Researcher: The target is a bacterial helicase C-terminal domain-containing protein: MPDDIKKLAHDCLRNPKHISLITERTAPESIEHYFAYSHPKQKHTELIRYLAGEEVDQVLIFCNARHKVDTLFRSIRKDLKDIDYMHAGLIQDKRSSIIRKFRSGKLRYLIASDVAGKGLDFSHVSHVINWDFPRDGEQYTHRTGRTGRMGRKGKAFTFVSKHDLPSFRKLIRSRKITPCWIGKDPLCENNTPQDRRTQKRKSSFRPCPAEGSKKTE

The starting design is an 88-residue minibinder: SEDEEMLQVAKNMIIILTDRGEEGLLRAFLEGILKGEKEFYELFRELLEAWRRYMRALKNGDRSYKAYKEEMEEAYNKLVDYVKKNAQ

Here is the predicted structure of the unmutated complex.
Amino acid sequence: MPDDIKKLAHDCLRNPKHISLITERTAPESIEHYFAYSHPKQKHTELIRYLAGEEVDQVLIFCNARHKVDTLFRSIRKDLKDIDYMHAGLIQDKRSSIIRKFRSGKLRYLIASDVAGKGLDFSHVSHVINWDFPRDGEQYTHRTGRTGRMGRKGKAFTFVSKHDLPSFRKLIRSRKITPCWIGKDPLCENNTPQDRRTQKRKSSFRPCPAEGSKKTE
Amino acid sequence: SEDEEMLQVAKNMIIILTDRGEEGLLRAFLEGILKGEKEFYELFRELLEAWRRYMRALKNGDRSYKAYKEEMEEAYNKLVDYVKKNAQ
Repeated sequence: MPDDIKKLAHDCLRNPKHISLITERTAPESIEHYFAYSHPKQKHTELIRYLAGEEVDQVLIFCNARHKVDTLFRSIRKDLKDIDYMHAGLIQDKRSSIIRKFRSGKLRYLIASDVAGKGLDFSHVSHVINWDFPRDGEQYTHRTGRTGRMGRKGKAFTFVSKHDLPSFRKLIRSRKITPCWIGKDPLCENNTPQDRRTQKRKSSFRPCPAEGSKKTE
Repeated sequence: SEDEEMLQVAKNMIIILTDRGEEGLLRAFLEGILKGEKEFYELFRELLEAWRRYMRALKNGDRSYKAYKEEMEEAYNKLVDYVKKNAQ
């Protein structure tokens, strides 16, 4: 065994904090951060369109509250197969069933309210969706850290409504995220008079301009 | 480099076993790395090669990626079974 791996093993056995650093730390380049500026009534259609253009393995969809999990599940289960939900209100038997289905890969989509319970396996989560904008940067990092596992890249896709904009500005500043907009960039249009070239670059329906198109993978 | 890929596979194992709550098995796996027995190393390399094929299939959009995923899971299970037997 190479010396670097022996050192890793020795450090993890000596001090469990090293294990926590590995499981909680996500390399910044392992996650692609996408944002969509959306009216709440258009979010369902936009989510389905986004997923249809993606090569999906497993997907976690985060809501901020139990009733929002319930509402989203009822509306979206007609469009997505192999979907279920998890929140603190589930009885033990249902929780155990969902964990088994997700670990086996039978459950492709899981809607959750910041659940990180033991027994789930995030190894094959290809996408994290923030259906509701995260309450703060710590929650954003916790949610998006559920993808980008196994040495593969992960994708985070976050809906941003008008009243989320102040929180969005705080997020990108505090986490030093370069936002990659799917569709219209809501912040650039307010700063320019009818500059056709600047608006075209910022309002493209393509993934982040700096990274090239992600929707045609 | 191969050393970087082996380090990534070791981290994958730590993450999987931690997420699943397999603390005893995680400790035995880490001890297996330090012991460096030939059988452990060979099973670890099988997992490394399976992970490489899976990652290549993902990168290339290969429609056979599910088959490579299953191969990687088989290699994982073999290594876990070895570690369980030698943790007694």

Where do they meet?

Modeller: Every structure and outcome here is computed rather than measured, with each effect resting on how a prediction model rates the interface. Binder helices 1 and 2 cover a largely hydrophobic patch that includes target I5, L8, A9, L13, I19 and I22. The end of helix 1 reaches target G119, D121 and R149, while helices 3 and 4 meet the target loops bearing D57, H124, M150 and R152.

Researcher: Taking the start as the incumbent, the best design so far, what do A10E, E23M and I33A do?

Modeller: Binder A10 grazes target I5 and L8, binder E23 has no stable contact, and binder I33 rests against target M1, I5 and A9. The calculation strongly disfavors this mutant and cannot place it reliably. A charge beside hydrophobic residues or the loss of isoleucine's bulk could be responsible.

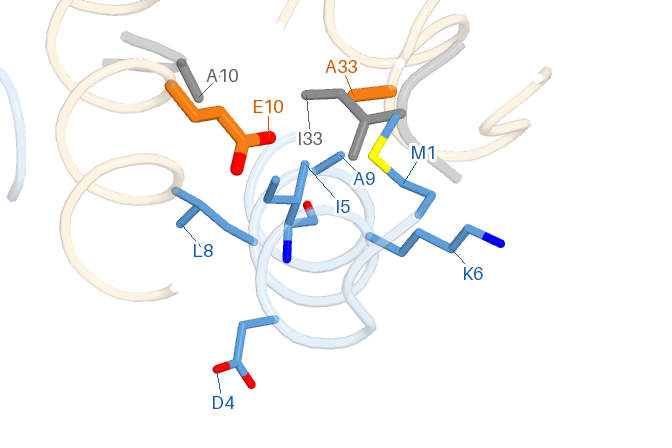
I33A and A10E near target M1, I5, L8 and A9, with old side chains gray, new ones orange and target residues blue. These views use one predicted model apiece and draw its polar contacts as dashes; the description keeps to bonds found in a majority of the models.

Researcher: What about I16Q and R20F in helix 1?

Modeller: Binder I16 touches target M150, and binder R20 forms a salt bridge with target D121 while lying against the like-charged R103. The modelled interaction gets much weaker. The glutamine only brushes target D121 and M150, and the phenylalanine meets target G119. Losing both the charge pair and some hydrophobic packing probably contributes.

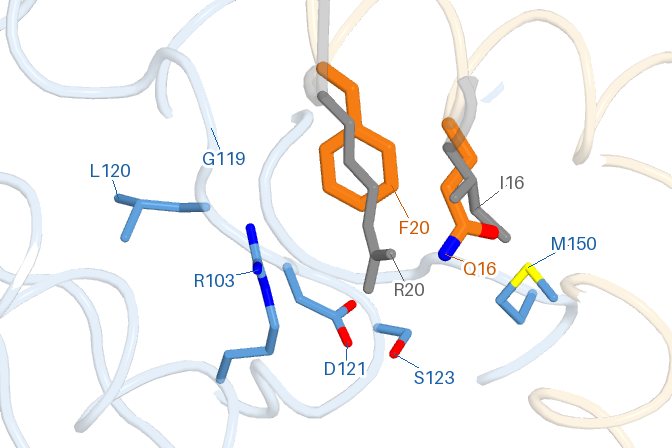
R20F and I16Q with target R103, G119, D121 and M150.

Researcher: And I15G with L30F?

Modeller: Binder I15 sits against target I22, T23 and R149, and binder L30 against target A9, C12 and L13. Predicted binding is about the same, so the incumbent stays. Glycine gives up most of its contact, while phenylalanine also reaches target I19. A gain may be offsetting a loss.

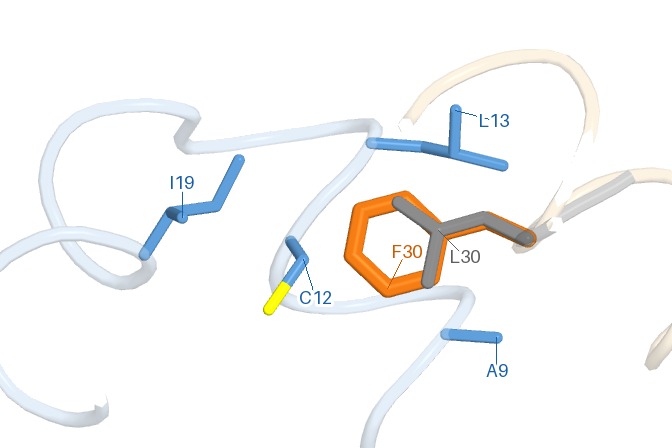
L30F with target A9, C12, L13 and I19.

Researcher: How do L7M, F40L and E73D fare?

Modeller: Binder L7 contacts target I5 and L8, while binder F40 and E73 skim target M1 and H124, respectively. The mutant is predicted to impair binding. Methionine trades target L8 for D4, and the other two positions hold no contact. An acidic neighbor may suit this nonpolar side chain less well.

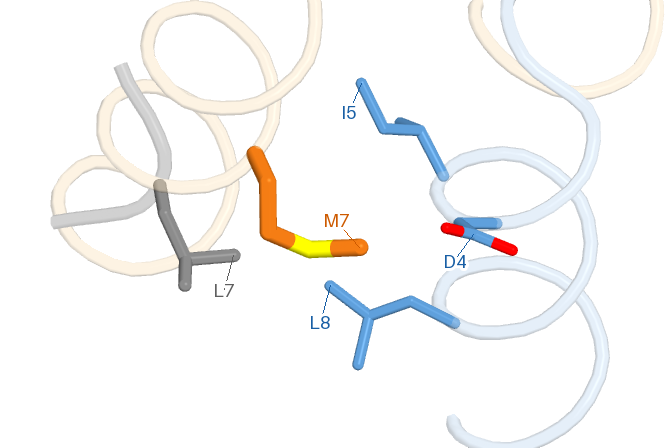
L7M with target D4, I5 and L8.

Researcher: What happens with A10N and I33F?

Modeller: Binder A10 lies at the edge of target I5 and L8, and binder I33 covers target M1, I5 and A9. This pair is heavily disfavored by the calculation, with no dependable arrangement of the complex. Both side chains grow, so crowding is plausible. Since I33A also belongs to a losing mutant, position 33 may need a particular size.

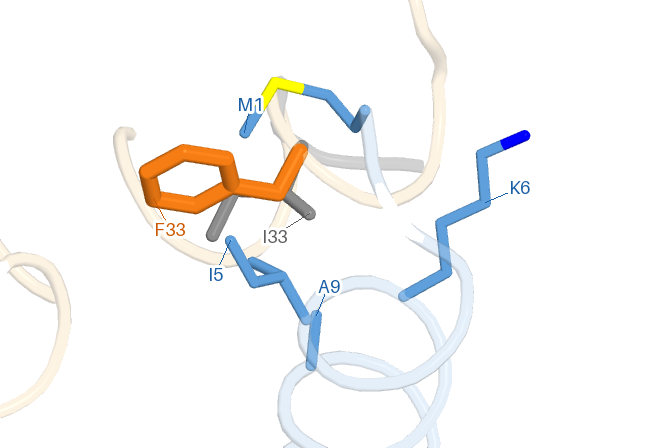
I33F, overlaid on the earlier design's pose, with target M1, I5, K6 and A9.

Researcher: And Q8N, L30I and F40V?

Modeller: Binder Q8 touches target G151, binder L30 meets target A9, C12 and L13, and binder F40 grazes target M1. Predicted binding falls sharply, and the placement is too uncertain to read contacts. Isoleucine and valine branch near the backbone and might fit these helices poorly.

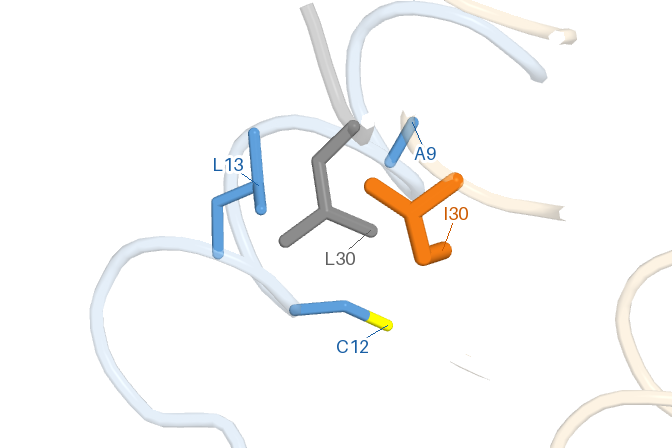
L30I with target A9, C12 and L13.

Researcher: What do D3Y, R56E and Y68E do?

Modeller: Binder D3, at the start of helix 1, touches target P2. Binder R56 and Y68 have no lasting target contact. The modelled interaction gets stronger, and this mutant becomes the incumbent. The tyrosine still meets target P2, and neither glutamate engages the target, so the contacts do not explain the gain. An aromatic ring may suit proline better than a carboxylate does, but no edit is isolated.

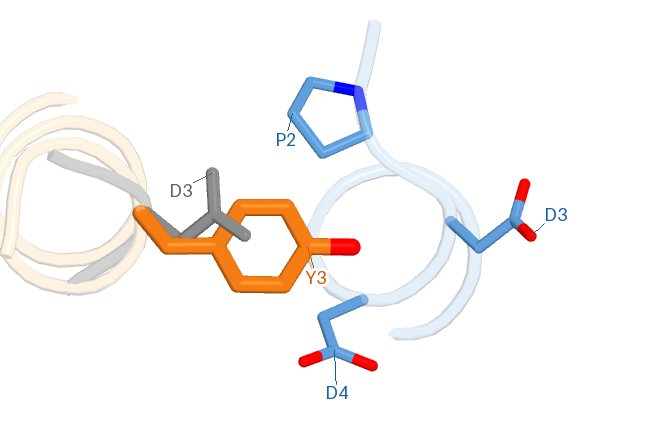
Binder D3Y with target P2, D3 and D4.

Researcher: On that background, what about M6L and D19E?

Modeller: Binder M6 lies against target P2 and I5. Binder D19 has a backbone hydrogen bond to target G119, packing with F122 and a salt bridge to R149. The mutant is predicted to impair binding greatly. Glutamate keeps those interactions, whereas leucine hardly reaches its partners. That suggests lost packing at position 6, though the longer acid could also carry a cost.

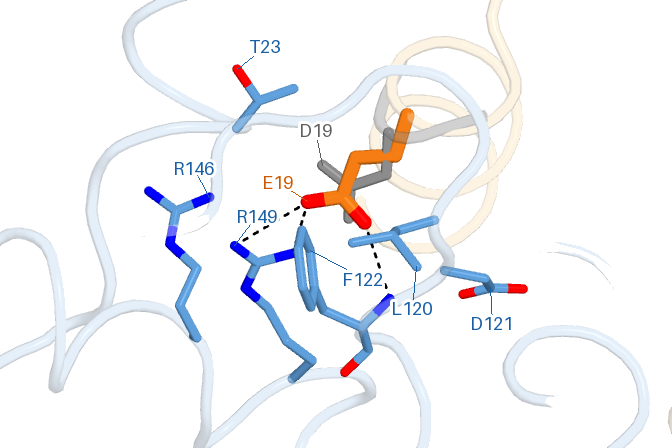
D19E with target F122, R146 and R149.

Researcher: How about A10W and I15K?

Modeller: Binder A10 lightly contacts target I5 and L8, and binder I15 rests on target I22, T23 and R149. The calculation strongly disfavors the pair and finds no reliable placement. Tryptophan may be too large, consistent with the other replacements of this alanine, and lysine may be repelled by target R149.

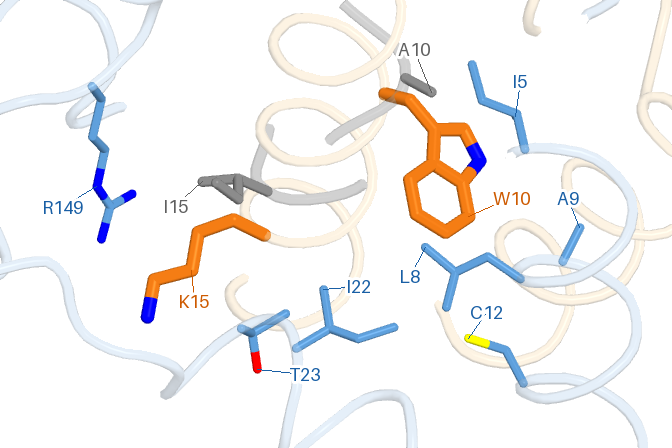
I15K and A10W with target I5, L8, I22, T23 and R149.

Researcher: And K11H, N12Y and F44I?

Modeller: The original residues touch target I22, M150 and M1, respectively. The modelled interaction becomes far weaker. Histidine switches to target L8, tyrosine keeps target M150 and hydrogen bonds to the G151 backbone, and isoleucine keeps target M1. Elsewhere, binder M6 and Q8 lose target P2 and G151, so disturbed packing may outweigh the added bond.

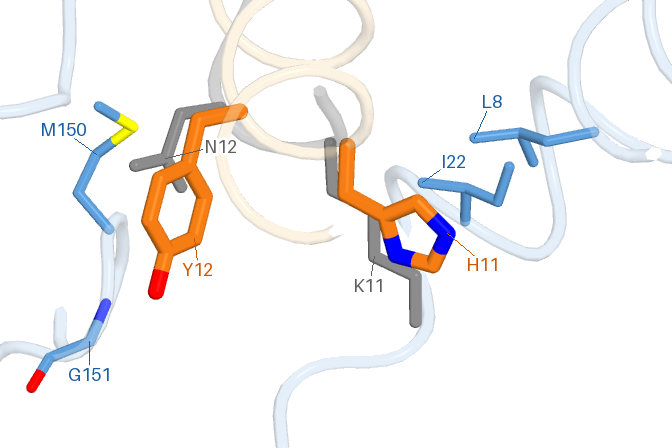
K11H and N12Y with target L8, I22, M150 and G151.

Researcher: What about W51Y and D62M?

Modeller: Binder W51, in helix 3, hydrogen bonds to the backbone of target M150. Binder D62, in helix 4, has no stable contact. The mutant is favored by the calculation, and both edits join the incumbent. Tyrosine preserves the hydrogen bond, while methionine settles against target E55, V56 and D57. Replacing an acid with a flexible nonpolar side chain beside this acidic loop is a likely reason, although W51Y may contribute.

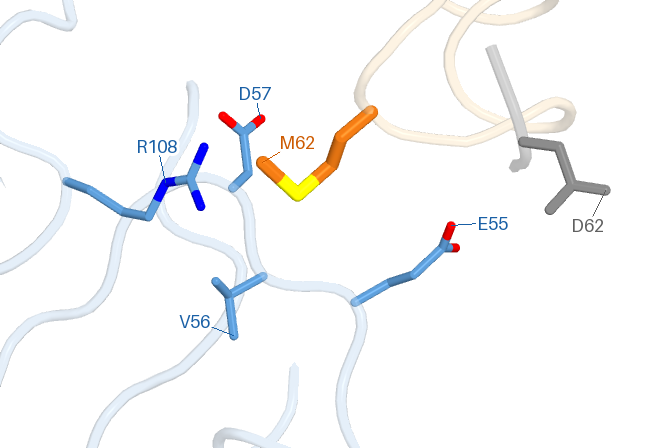
D62M with target E55, V56 and D57, the old binder overlaid on the new pose.

Researcher: What do G24D and Y41E do?

Modeller: Binder G24 has no regular target partner, and binder Y41 leans on target M1. The modelled interaction is essentially unchanged, and neither edit is kept. The aspartate finds no partner either. Glutamate still touches target M1 and hydrogen bonds to its backbone, perhaps compensating for the missing ring.

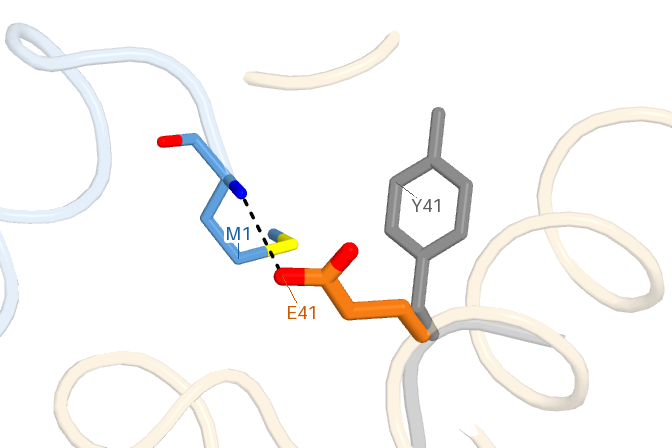
Y41E with target M1.

Researcher: And R20A with L58M?

Modeller: Binder R20 pairs with target D121 and lies against R103, while binder L58 touches target R152. This mutant is predicted to impair binding severely. Alanine holds no contact, and neighboring binder D19 loses target F122, although methionine keeps target R152 and adds H124. As with R20F, the missing salt bridge is a reasonable suspect.

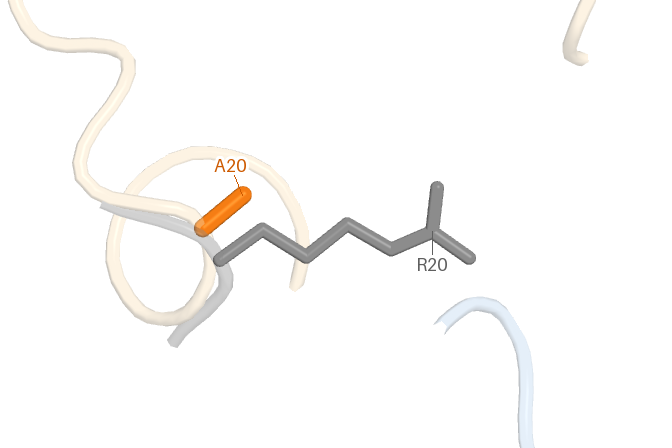
R20A, the old binder overlaid on the new pose, with no target residue near enough to draw.

Researcher: How do M6L, Y41E and N86Y fare?

Modeller: Binder M6 covers target M1, P2 and I5, binder Y41 meets target M1, and binder N86 has no consistent contact. The modelled interaction gets weaker. Leucine loses target M1, glutamate bonds to that residue's backbone, and the new tyrosine stays unengaged. Binder M62 also loses target V56 and D57. Reduced packing at both sites may explain the decline.

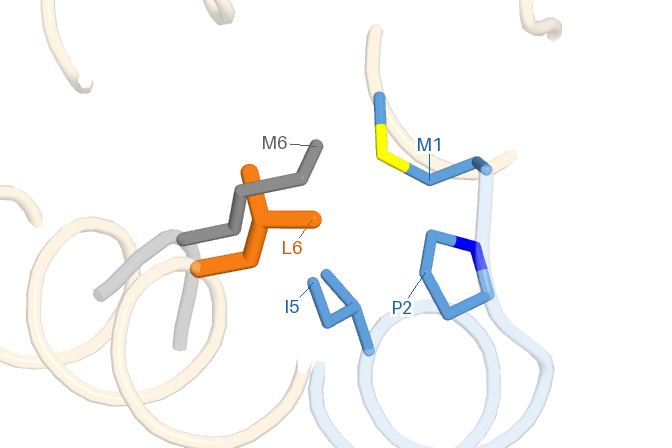
M6L with target M1, P2 and I5.

Researcher: What about E31Q, Y41E and L48A?

Modeller: Binder E31 and Y41 touch target L13 and M1, respectively, and binder L48 has no stable target contact. The calculation disfavors this mutant by a wide margin. Both contacts survive, with glutamate again adding its backbone bond, but binder D19 loses target G119 and F122, and binder I15 loses target R149. Perhaps binder L48 supports the fold that positions helix 1.

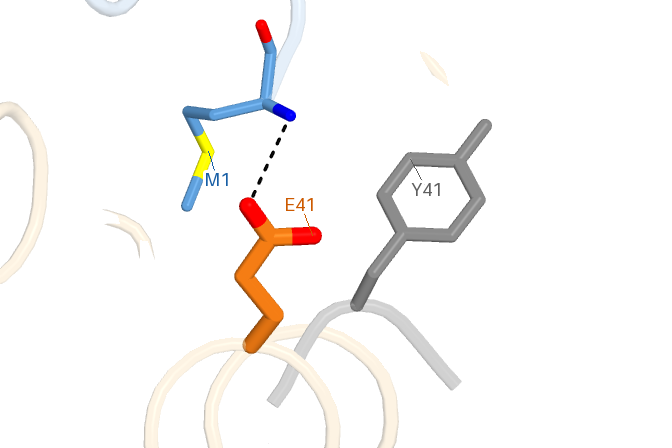
Y41E beside target M1.

Researcher: And L26Y with L34H, in helix 2?

Modeller: Binder L26 contacts target I19, and binder L34 spans target K6, A9 and H10. Predicted binding is much weaker. Tyrosine keeps target I19, but histidine retains only target H10, and the binder shifts, losing contacts from helix 1 to target I5, L8 and M150. These more polar rings probably fit the target's helical surface less well than leucines.

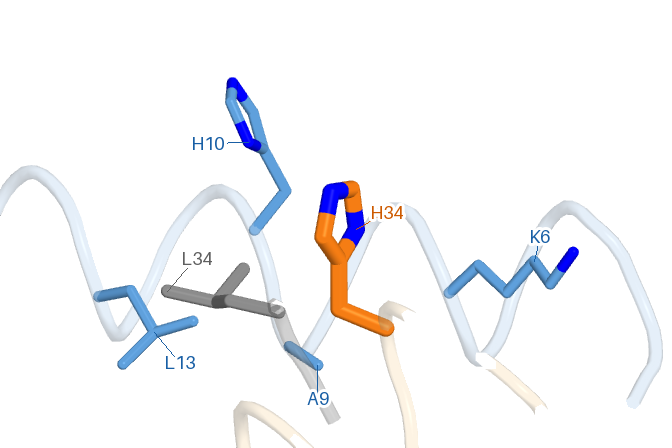
L34H with target K6, A9, H10 and L13.

Researcher: What happens with Q8E, D19E and F44L?

Modeller: Binder Q8 touches target G151, binder D19 engages target G119, F122 and R149, and binder F44 meets target M1. The modelled interaction weakens greatly. Binder E8 loses its contact and binder L44 keeps its own. Binder E19 retains its partners and adds a salt bridge to target R146. Losses elsewhere, including binder Y54's hydrogen bond to target H124, may outweigh that extra charge pair.

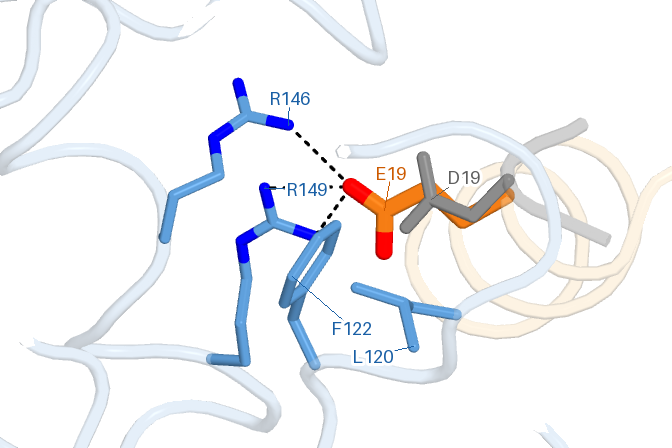
D19E with target L120, F122, R146 and R149.

Researcher: Which design is best overall?

Modeller: The incumbent carrying D3Y, W51Y, R56E, D62M and Y68E, which has a confidently modelled interface and is predicted to bind better than the start: SEYEEMLQVAKNMIIILTDRGEEGLLRAFLEGILKGEKEFYELFRELLEAYRRYMEALKNGMRSYKAEKEEMEEAYNKLVDYVKKNAQ

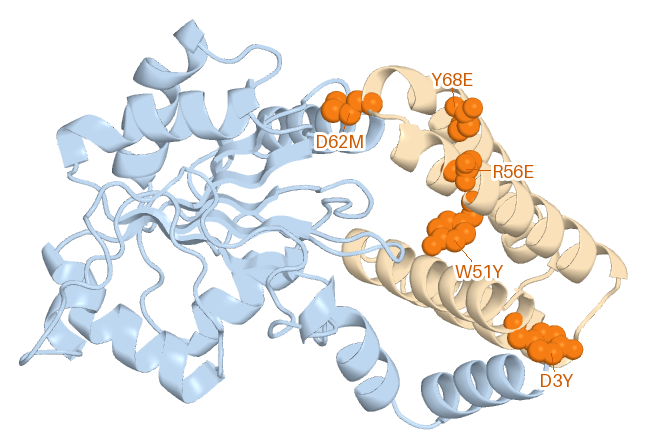
The whole final complex, target pale blue and binder pale orange, with side chains that differ from the start as orange spheres.

Researcher: What does this target want from a binder?

Modeller: Because the edits come in groups, preferences at single positions are inferences. The predictions favor nonpolar binder M6, I14, I15, L26, L30, I33 and L34 against the target's N-terminal region, with a small alanine at position 10. They favor keeping binder D19 and R20 opposite target R149 and D121. They also favor a combination of tyrosine at binder position 3, a hydrogen-bonding aromatic at 51 and methionine at 62 beside the target's acidic loop.

I15G with L30F, and G24D with Y41E, are tolerated. The predictions argue against enlarging binder A10, resizing I33, replacing M6 with leucine, lengthening D19, removing R20 or putting polar rings at 26 and 34. They also discourage trading established packing for an extra hydrogen bond or salt bridge.